An antibody Fv against an immunity 8 family protein

The target, an immunity 8 family protein from Betaproteobacteria: MRAQLKEMYSLQIPEMLKDFRPEASRNFGISIRLMIGPEGADQSESFDILVCTPTWIQDRLREEGCIWGRHMLITQEYDYKLILQSLSAYISSCTGKDWDEVANKVARIAAWEFEDYRPLN

The starting binder, an Fv of paired heavy and light variable domains: VH: EVQLLESGGGLVQPGGSLRLSCAASGFTLSSYSMSWVRQAPGKGLEWVSAIRKIIDFTYYADSVKGRFTISRDNSKNTLYLQMNSLRAEDTAVYYCARLLSGSGAIFYLWGRGTLVTVSS VL: QSVLTQPPSVSAAPGQKVTISCSGSSSNIGGSRVSWYQQLPGTAPKLLIYDNDQRPSGIPDRFSGSKSGTSATLGITGLQTGDEADYYCGTKDRYGAGAVFGGGTKLTVL

In silico complex, binder last:
Amino acid sequence: MRAQLKEMYSLQIPEMLKDFRPEASRNFGISIRLMIGPEGADQSESFDILVCTPTWIQDRLREEGCIWGRHMLITQEYDYKLILQSLSAYISSCTGKDWDEVANKVARIAAWEFEDYRPLN
Amino acid sequence: EVQLLESGGGLVQPGGSLRLSCAASGFTLSSYSMSWVRQAPGKGLEWVSAIRKIIDFTYYADSVKGRFTISRDNSKNTLYLQMNSLRAEDTAVYYCARLLSGSGAIFYLWGRGTLVTVSS
Amino acid sequence: QSVLTQPPSVSAAPGQKVTISCSGSSSNIGGSRVSWYQQLPGTAPKLLIYDNDQRPSGIPDRFSGSKSGTSATLGITGLQTGDEADYYCGTKDRYGAGAVFGGGTKLTVL
């Protein structure tokens, strides 16, 4: 079983990500929701990743003192094609025997909606 | 229109069993992760159980593990909660909820609730 | 005792502003997003805020949410008597087997 990116969007942005132009291409931080599911199936689960720039991070540090660096894709500037390519490359490398194994591999880079649920037998 | 309707609540003795049903209308149940959330009289909300949409993996609060089972029948568009070995502390209104995709466990659509009373 | 701590009650006059706090830890609010729920007397809960600060369709913009560190805040401006309800925060908790709610806050509009 292999992970496949089905859709990617941001709740912060009304337009499509391919058409989005931030006010400052080198100073932004947006949360992107990745809908990812098994290759060959229509179903998906949500995985969130923060795409941001070093300048944006510096600004947040001035306000908050420290921030956790989990589930971030750090880029020099907003480049839709690079973002999509980078995410797709990792996601397509996530394989396993069942969806739970695959989803846990995707969760290494993005906040999975079932992260922190404790499974039982 | 989109609705969830719980049924099957009632009075039961400690150690007894009860099965709650949640009928979904206006949407396909198997397309969404689903949950049970309960509220004891005069108390706050307590998450009970969840079932995932891609695979029927199930999750349980520690207070109900081994006693409660969440399941669904896609042909009837219905979610279930089988409750065994009931205790007085299980007395609550039980809500069926549809999860919204996203982090933080988002309970978007709620049913009206069904009351379960466990007493001698 | 709830893993997420809310004040048991808050009150304010019509037209005023109120905030409701939700305090957690790195195992919940610190690492996951927060939702807020309104429960009017005798009714089921209703989603007000999700993903820290997002409003679902039909929720007026006088309701707002924010998160900083291990705490979240629900803000309500232009208070109305119809806002009298119990308010709950919710998130995931790494130690709580999944989802967790705060203990609830009763809002009284005087």

Binder residues carry the prefix H: or L: and are numbered sequentially along each chain, not by an antibody scheme. Unprefixed residues belong to the target. Every structure and binding effect here is computed, not measured.

The site spans a strand surface bearing Ser31, Arg33, Glu45, Ser46 and Asp48, the helical residues Trp99 and Asp100, and loops that include Leu11, Gln43, Ser44 and the stretch from Trp112 to Leu120. It mixes charges of both signs with aromatic rings. Each round tests one mutation on the working design, the best so far, and only an improvement is carried forward.

Round 1 changes H:leucine 100 to valine, and predicted target engagement falls sharply. This CDR-H3 leucine only grazes Glu113, yet with valine the model cannot place the binder reliably. So slight a contact does not explain the result; the leucine may instead support the loop's shape.

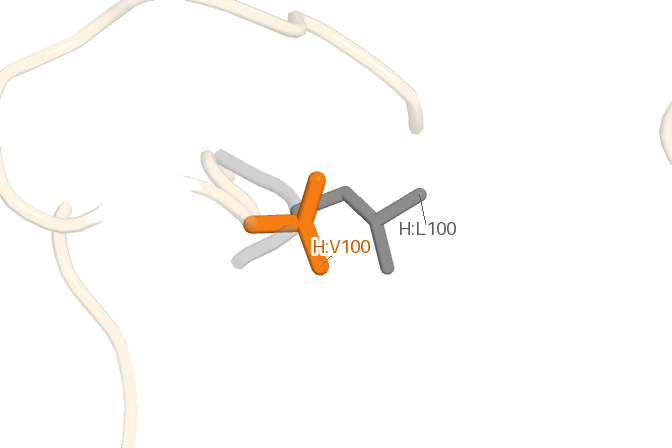
H:leucine 100 to valine, overlaid on the earlier pose, with the old side chain gray, the new one orange and no target residue (blue in these close-ups) near enough to draw. These views use one predicted model apiece and draw its polar contacts as dashes; some don't hold up in repeat predictions, and the text doesn't count them.

In round 2, L:tyrosine 50 to leucine is, as I read the prediction, a large loss for binding. The framework tyrosine rests against Leu11, and the variant has no dependable binding mode. Leucine is hydrophobic too, so the ring's reach and flat face probably matter.

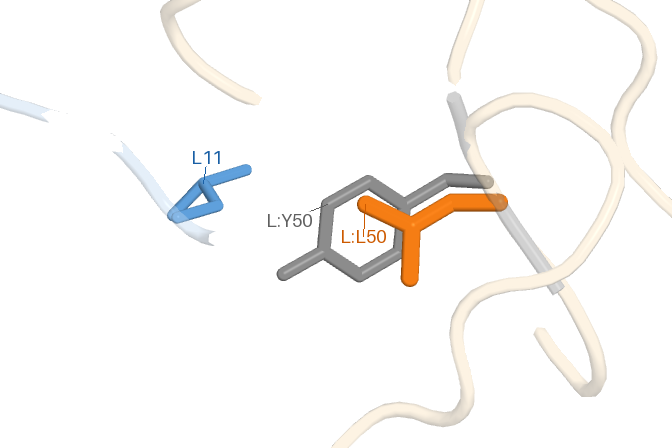
L:tyrosine 50 to leucine, with target Leu11.

The round 3 mutation, H:lysine 53 to glycine, compromises predicted affinity. In CDR-H2, the lysine hydrogen-bonds to the Ser44 backbone, lies against Glu45 and bonds to Gln43 through its own backbone. With glycine, the docking becomes uncertain, plausibly because the long, hydrogen-donating side chain is gone.

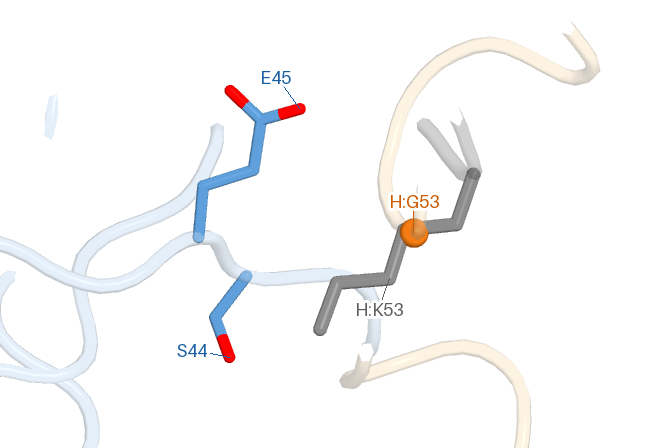
H:lysine 53 to glycine, with target Ser44 and Glu45.

With L:glycine 96 to alanine in round 4, the binder is expected to bind more readily. Neither residue makes a persistent target contact from this CDR-L3 position, though H:Phe57 now meets Pro119. Alanine restricts the backbone, so the gain may come from a steadier loop. It joins the working design.

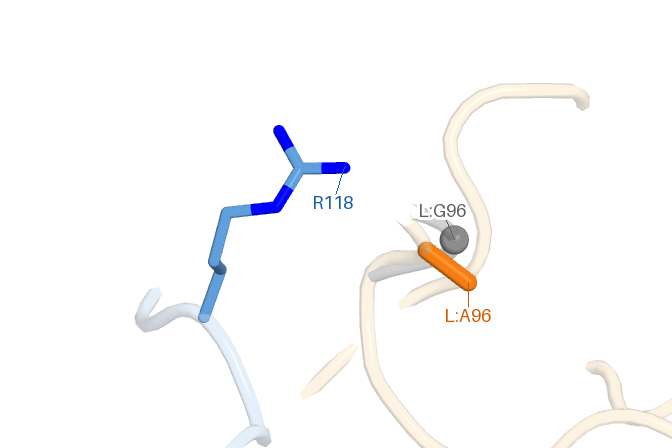
L:glycine 96 to alanine, with target Arg118.

Carrying H:serine 33 to leucine, the modelled complex of round 5 appears far less stable than the working design. The small CDR-H1 serine just brushes Phe114, and leucine leaves no trustworthy pose. A hydrophobic group might suit a phenylalanine neighbor, but there seems to be no room for this one.

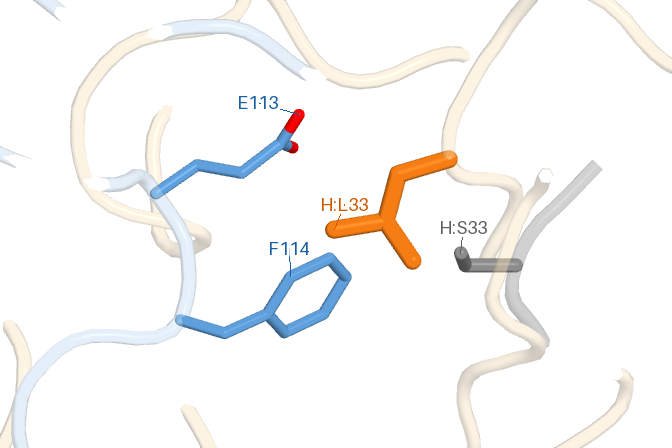
H:serine 33 to leucine, with target Glu113 and Phe114.

Once L:arginine 33 to lysine is made in round 6, the predicted grip tightens. This CDR-L1 position keeps its salt bridge to Asp48 and stays near the target's like-charged Arg33, while giving up a hydrogen bond to Ser31. The smaller charged tip may fit more comfortably beside that arginine. The lysine is carried forward.

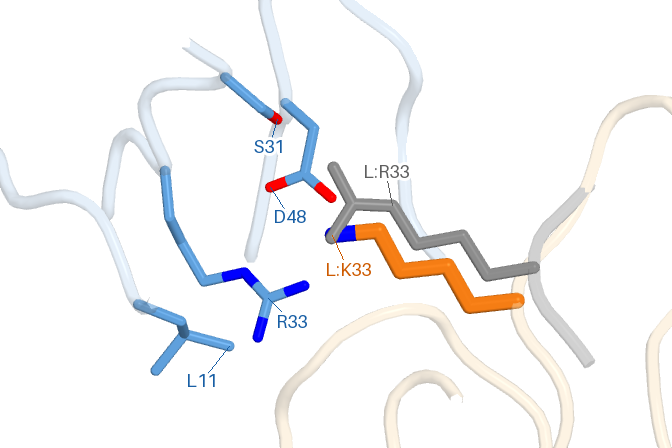
L:arginine 33 to lysine, with target Leu11, Ser31, Arg33 and Asp48.

In round 7, the computed effect of H:leucine 100 to isoleucine is reduced engagement. The faint touch on Glu113 fades, with no steady contact in its place. Isoleucine costs less than valine did, but both branch next to the backbone, which suggests that the loop depends on leucine's shape as well as its size.

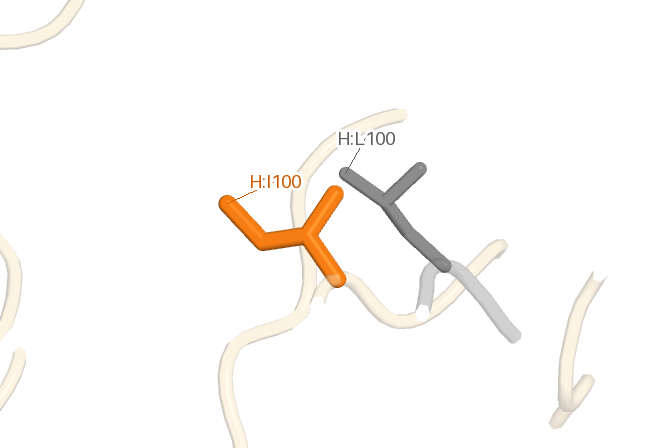
H:leucine 100 to isoleucine, with no target residue near enough to draw.

Round 8 takes H:glycine 102 to phenylalanine, which I read as a heavy predicted loss. This CDR-H3 glycine comes close enough to hydrogen-bond to Ser46 through its backbone, whereas the variant finds no convincing placement. The ring probably obstructs that close approach.

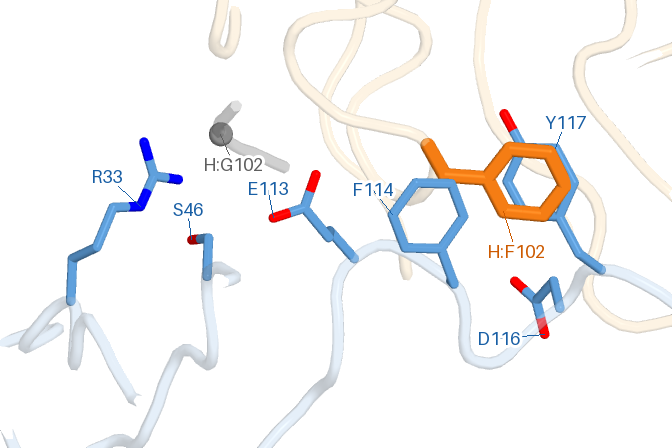
H:glycine 102 to phenylalanine, overlaid on the earlier pose, with target Arg33, Ser46, Glu113, Phe114, Asp116 and Tyr117.

In round 9, the L:aspartate 93 to arginine mutation severely compromises predicted affinity. A positive charge might seem to suit nearby Asp116, but both residues only skim it. Meanwhile, H:Trp47 loses Tyr117, H:Asp62 loses its salt bridge to Arg118, and H:Lys65 parts from that arginine too. The mutation may distort CDR-L3 and shift the docking.

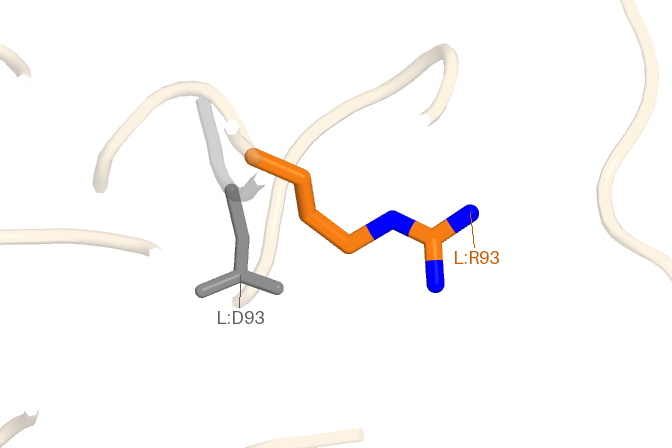
L:aspartate 93 to arginine, with no target residue near enough to draw.

Given L:lysine 92 to tryptophan in round 10, the binder is predicted to bind much less readily. The CDR-L3 lysine hydrogen-bonds to the backbones of Trp112 and Glu113 and lies along Glu113, Asp116 and Tyr117. Tryptophan keeps Tyr117 but bonds to the Asp116 backbone instead. Heavy-chain contacts arise at Glu45 and Arg33, while those of H:Trp47 and H:Asp62 vanish. An indole apparently cannot replace an ammonium group among backbone carbonyls.

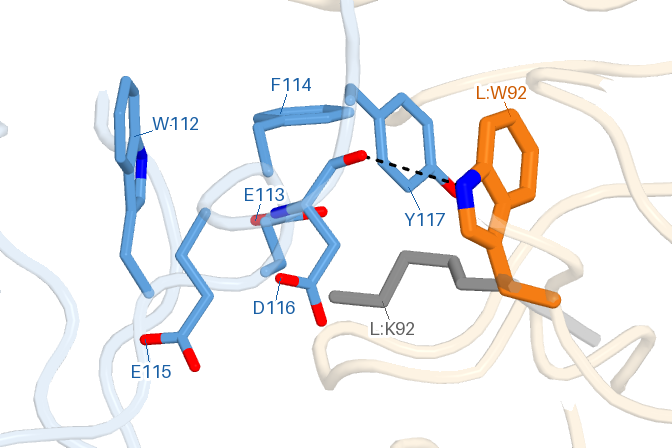
L:lysine 92 to tryptophan, with target Trp112 through Tyr117.

With L:lysine 92 to leucine, the computed complex of round 11 looks much less stable. Leucine retains only the packing against Tyr117. H:Lys53 settles against Ser44, but H:Phe57 leaves Asp100 and the backbone bond between L:Ala97 and Arg118 breaks. Both replacements touch Tyr117, so the lysine's value likely lies in its charged, hydrogen-bonding tip.

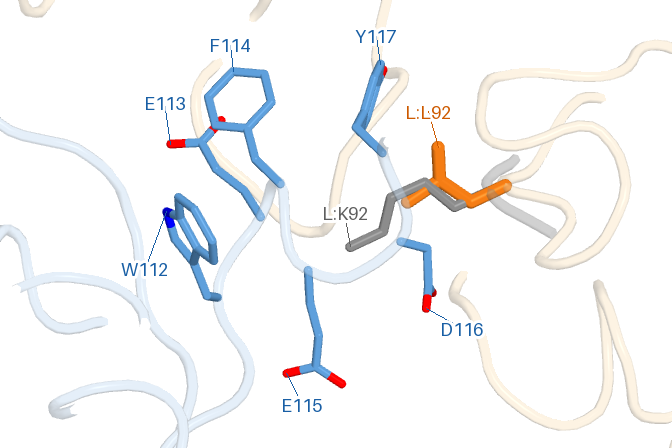
L:lysine 92 to leucine, with target Trp112 through Tyr117.

After L:alanine 97 to glycine in round 12, the binder is expected to hold the target far more tightly. The backbone-to-backbone hydrogen bond with Arg118 survives, while the methyl group's contact with that residue goes, as does the H:Lys53 bond to Gln43. These losses do not explain a gain; glycine may let CDR-L3 follow the target backbone with less strain. It enters the working design.

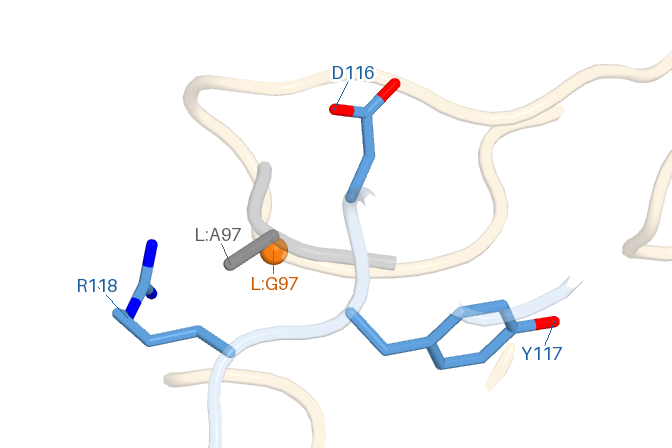
L:alanine 97 to glycine, with target Asp116, Tyr117 and Arg118.

Round 13 changes L:alanine 99 to tyrosine, with a steep drop in modelled engagement. Like the alanine, the ring only glances off Tyr117. The heavy chain rearranges: H:Lys53 and H:Gly104 gain backbone bonds to Gln43 and Tyr117 respectively, but H:Ser30 loses Gln43, H:Ile54 loses Pro38 and H:Ser101 loses its hydrogen bond to Glu113. Bulk here seems to disturb the neighboring chain.

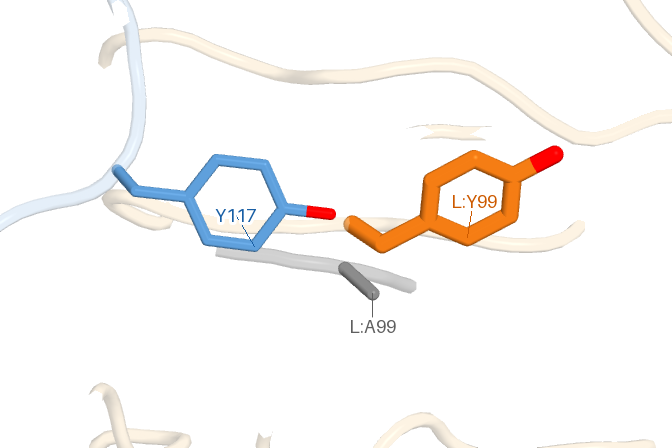
L:alanine 99 to tyrosine, with target Tyr117.

In round 14, L:alanine 99 to isoleucine is, by my reading of the model, a major loss for binding. Isoleucine does pack against Tyr117, but H:Trp47 no longer does. H:Gly102 trades Ser46 for Glu113 and Tyr117, H:Lys53 regains Gln43, and H:Ser101 again loses Glu113. Both larger residues alter CDR-H3 contacts, suggesting that this position needs to stay small.

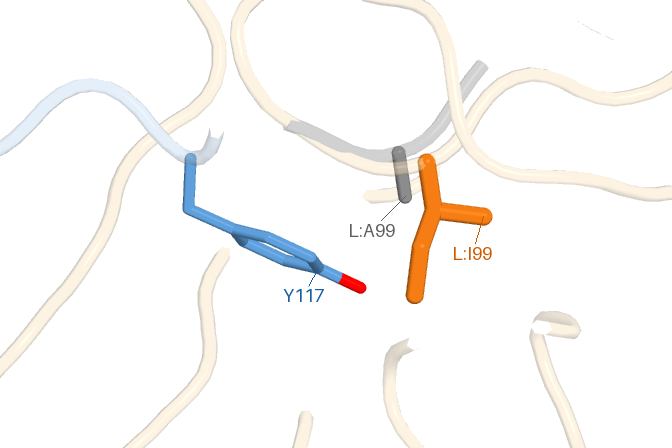
L:alanine 99 to isoleucine, with target Tyr117.

The round 15 mutation, H:glycine 102 to tryptophan, greatly lowers expected affinity. The backbone bond to Ser46 gives way to an unresolved binding mode, as with phenylalanine. There is probably no space for an aromatic ring here, though small side chains remain untested.

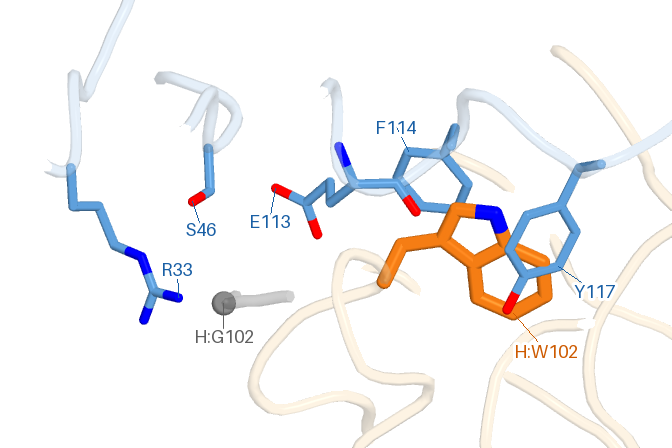
H:glycine 102 to tryptophan, overlaid on the earlier pose, with target Arg33, Ser46, Glu113, Phe114 and Tyr117.

With H:lysine 53 to threonine in round 16, the binder is predicted to bind less readily. The hydrogen bond to the Ser44 backbone is reduced to light touches on Gln43 and Ser44. H:Gly104 gains a bond to Tyr117, but H:Ser30 and H:Ser101 lose theirs. Threonine, like glycine, presumably lacks the reach.

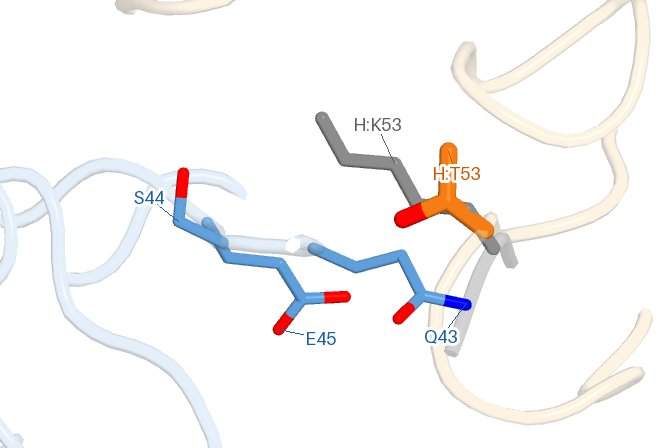
H:lysine 53 to threonine, with target Gln43, Ser44 and Glu45.

Carrying L:aspartate 51 to asparagine, the modelled complex of round 17 appears far less stable. The CDR-L2 aspartate contacts Leu11 and forms a salt bridge with Arg33; the similarly shaped but neutral amide hardly reaches either. L:Lys33 also loses Asp48 and H:Ser101 loses Glu113, despite heavy-chain backbone bonds gained at Gln43 and Arg33. The negative charge likely lets L:Lys33 sit beside the target's arginine.

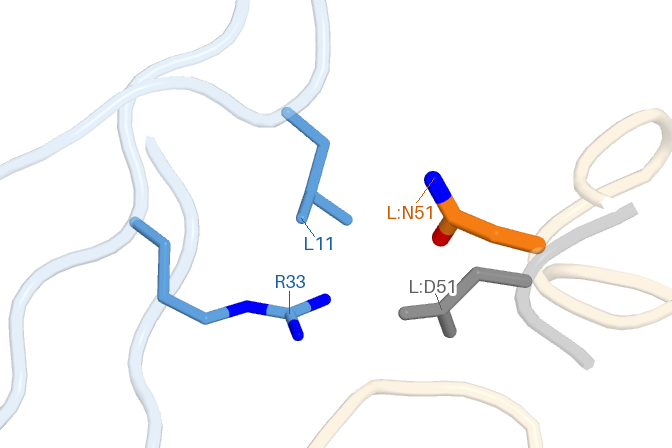
L:aspartate 51 to asparagine, with target Leu11 and Arg33.

The best design overall is that of round 12, combining L:glycine 96 to alanine, L:arginine 33 to lysine and L:alanine 97 to glycine. It is predicted to bind far better than the start, with a confidently modelled interface.

Its sequence: VH: EVQLLESGGGLVQPGGSLRLSCAASGFTLSSYSMSWVRQAPGKGLEWVSAIRKIIDFTYYADSVKGRFTISRDNSKNTLYLQMNSLRAEDTAVYYCARLLSGSGAIFYLWGRGTLVTVSS VL: QSVLTQPPSVSAAPGQKVTISCSGSSSNIGGSKVSWYQQLPGTAPKLLIYDNDQRPSGIPDRFSGSKSGTSATLGITGLQTGDEADYYCGTKDRYAGGAVFGGGTKLTVL

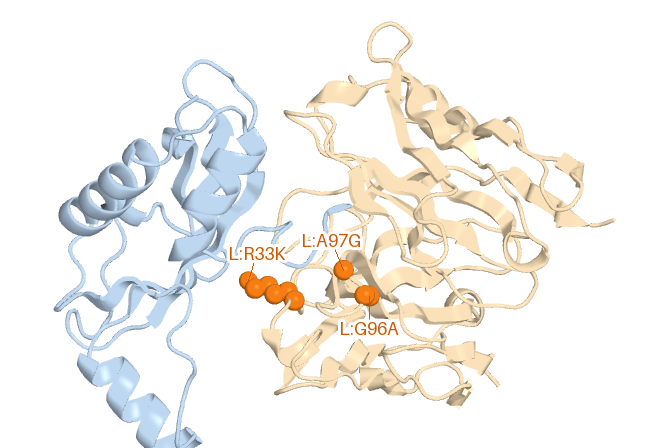
The final complex, with the target pale blue, the binder pale orange and side chains that differ from the start as orange spheres.

The predictions favor a binder that reaches the target's backbone and complements its charges. Long, positive side chains suit L:92, at the Trp112 and Glu113 backbone, and H:53, at Ser44. The target's Arg33 and Asp48 are best met by aspartate at L:51 and lysine at L:33, with tyrosine preferred at L:50. Alanine at L:96 and glycine at L:97 suit the backbone hydrogen bonds that both make to Arg118 in the final model.

The heavy chain also supplies contacts that no round tests directly. H:Arg52 bridges Glu45 and Asp100, H:Asp62 pairs with Arg118, H:Ile54 and H:Ile55 cover Trp99, and the rings of H:Trp47, H:Phe57 and H:Tyr59 meet the Phe114 to Pro119 stretch.

The predictions disfavor bulk at H:33, H:102 and L:99, valine or isoleucine in place of H:Leu100, neutral residues at L:51 or L:92, and charge reversal at L:93. Even residues that scarcely touch this target can be costly to change, probably because they hold the contacting loops in place.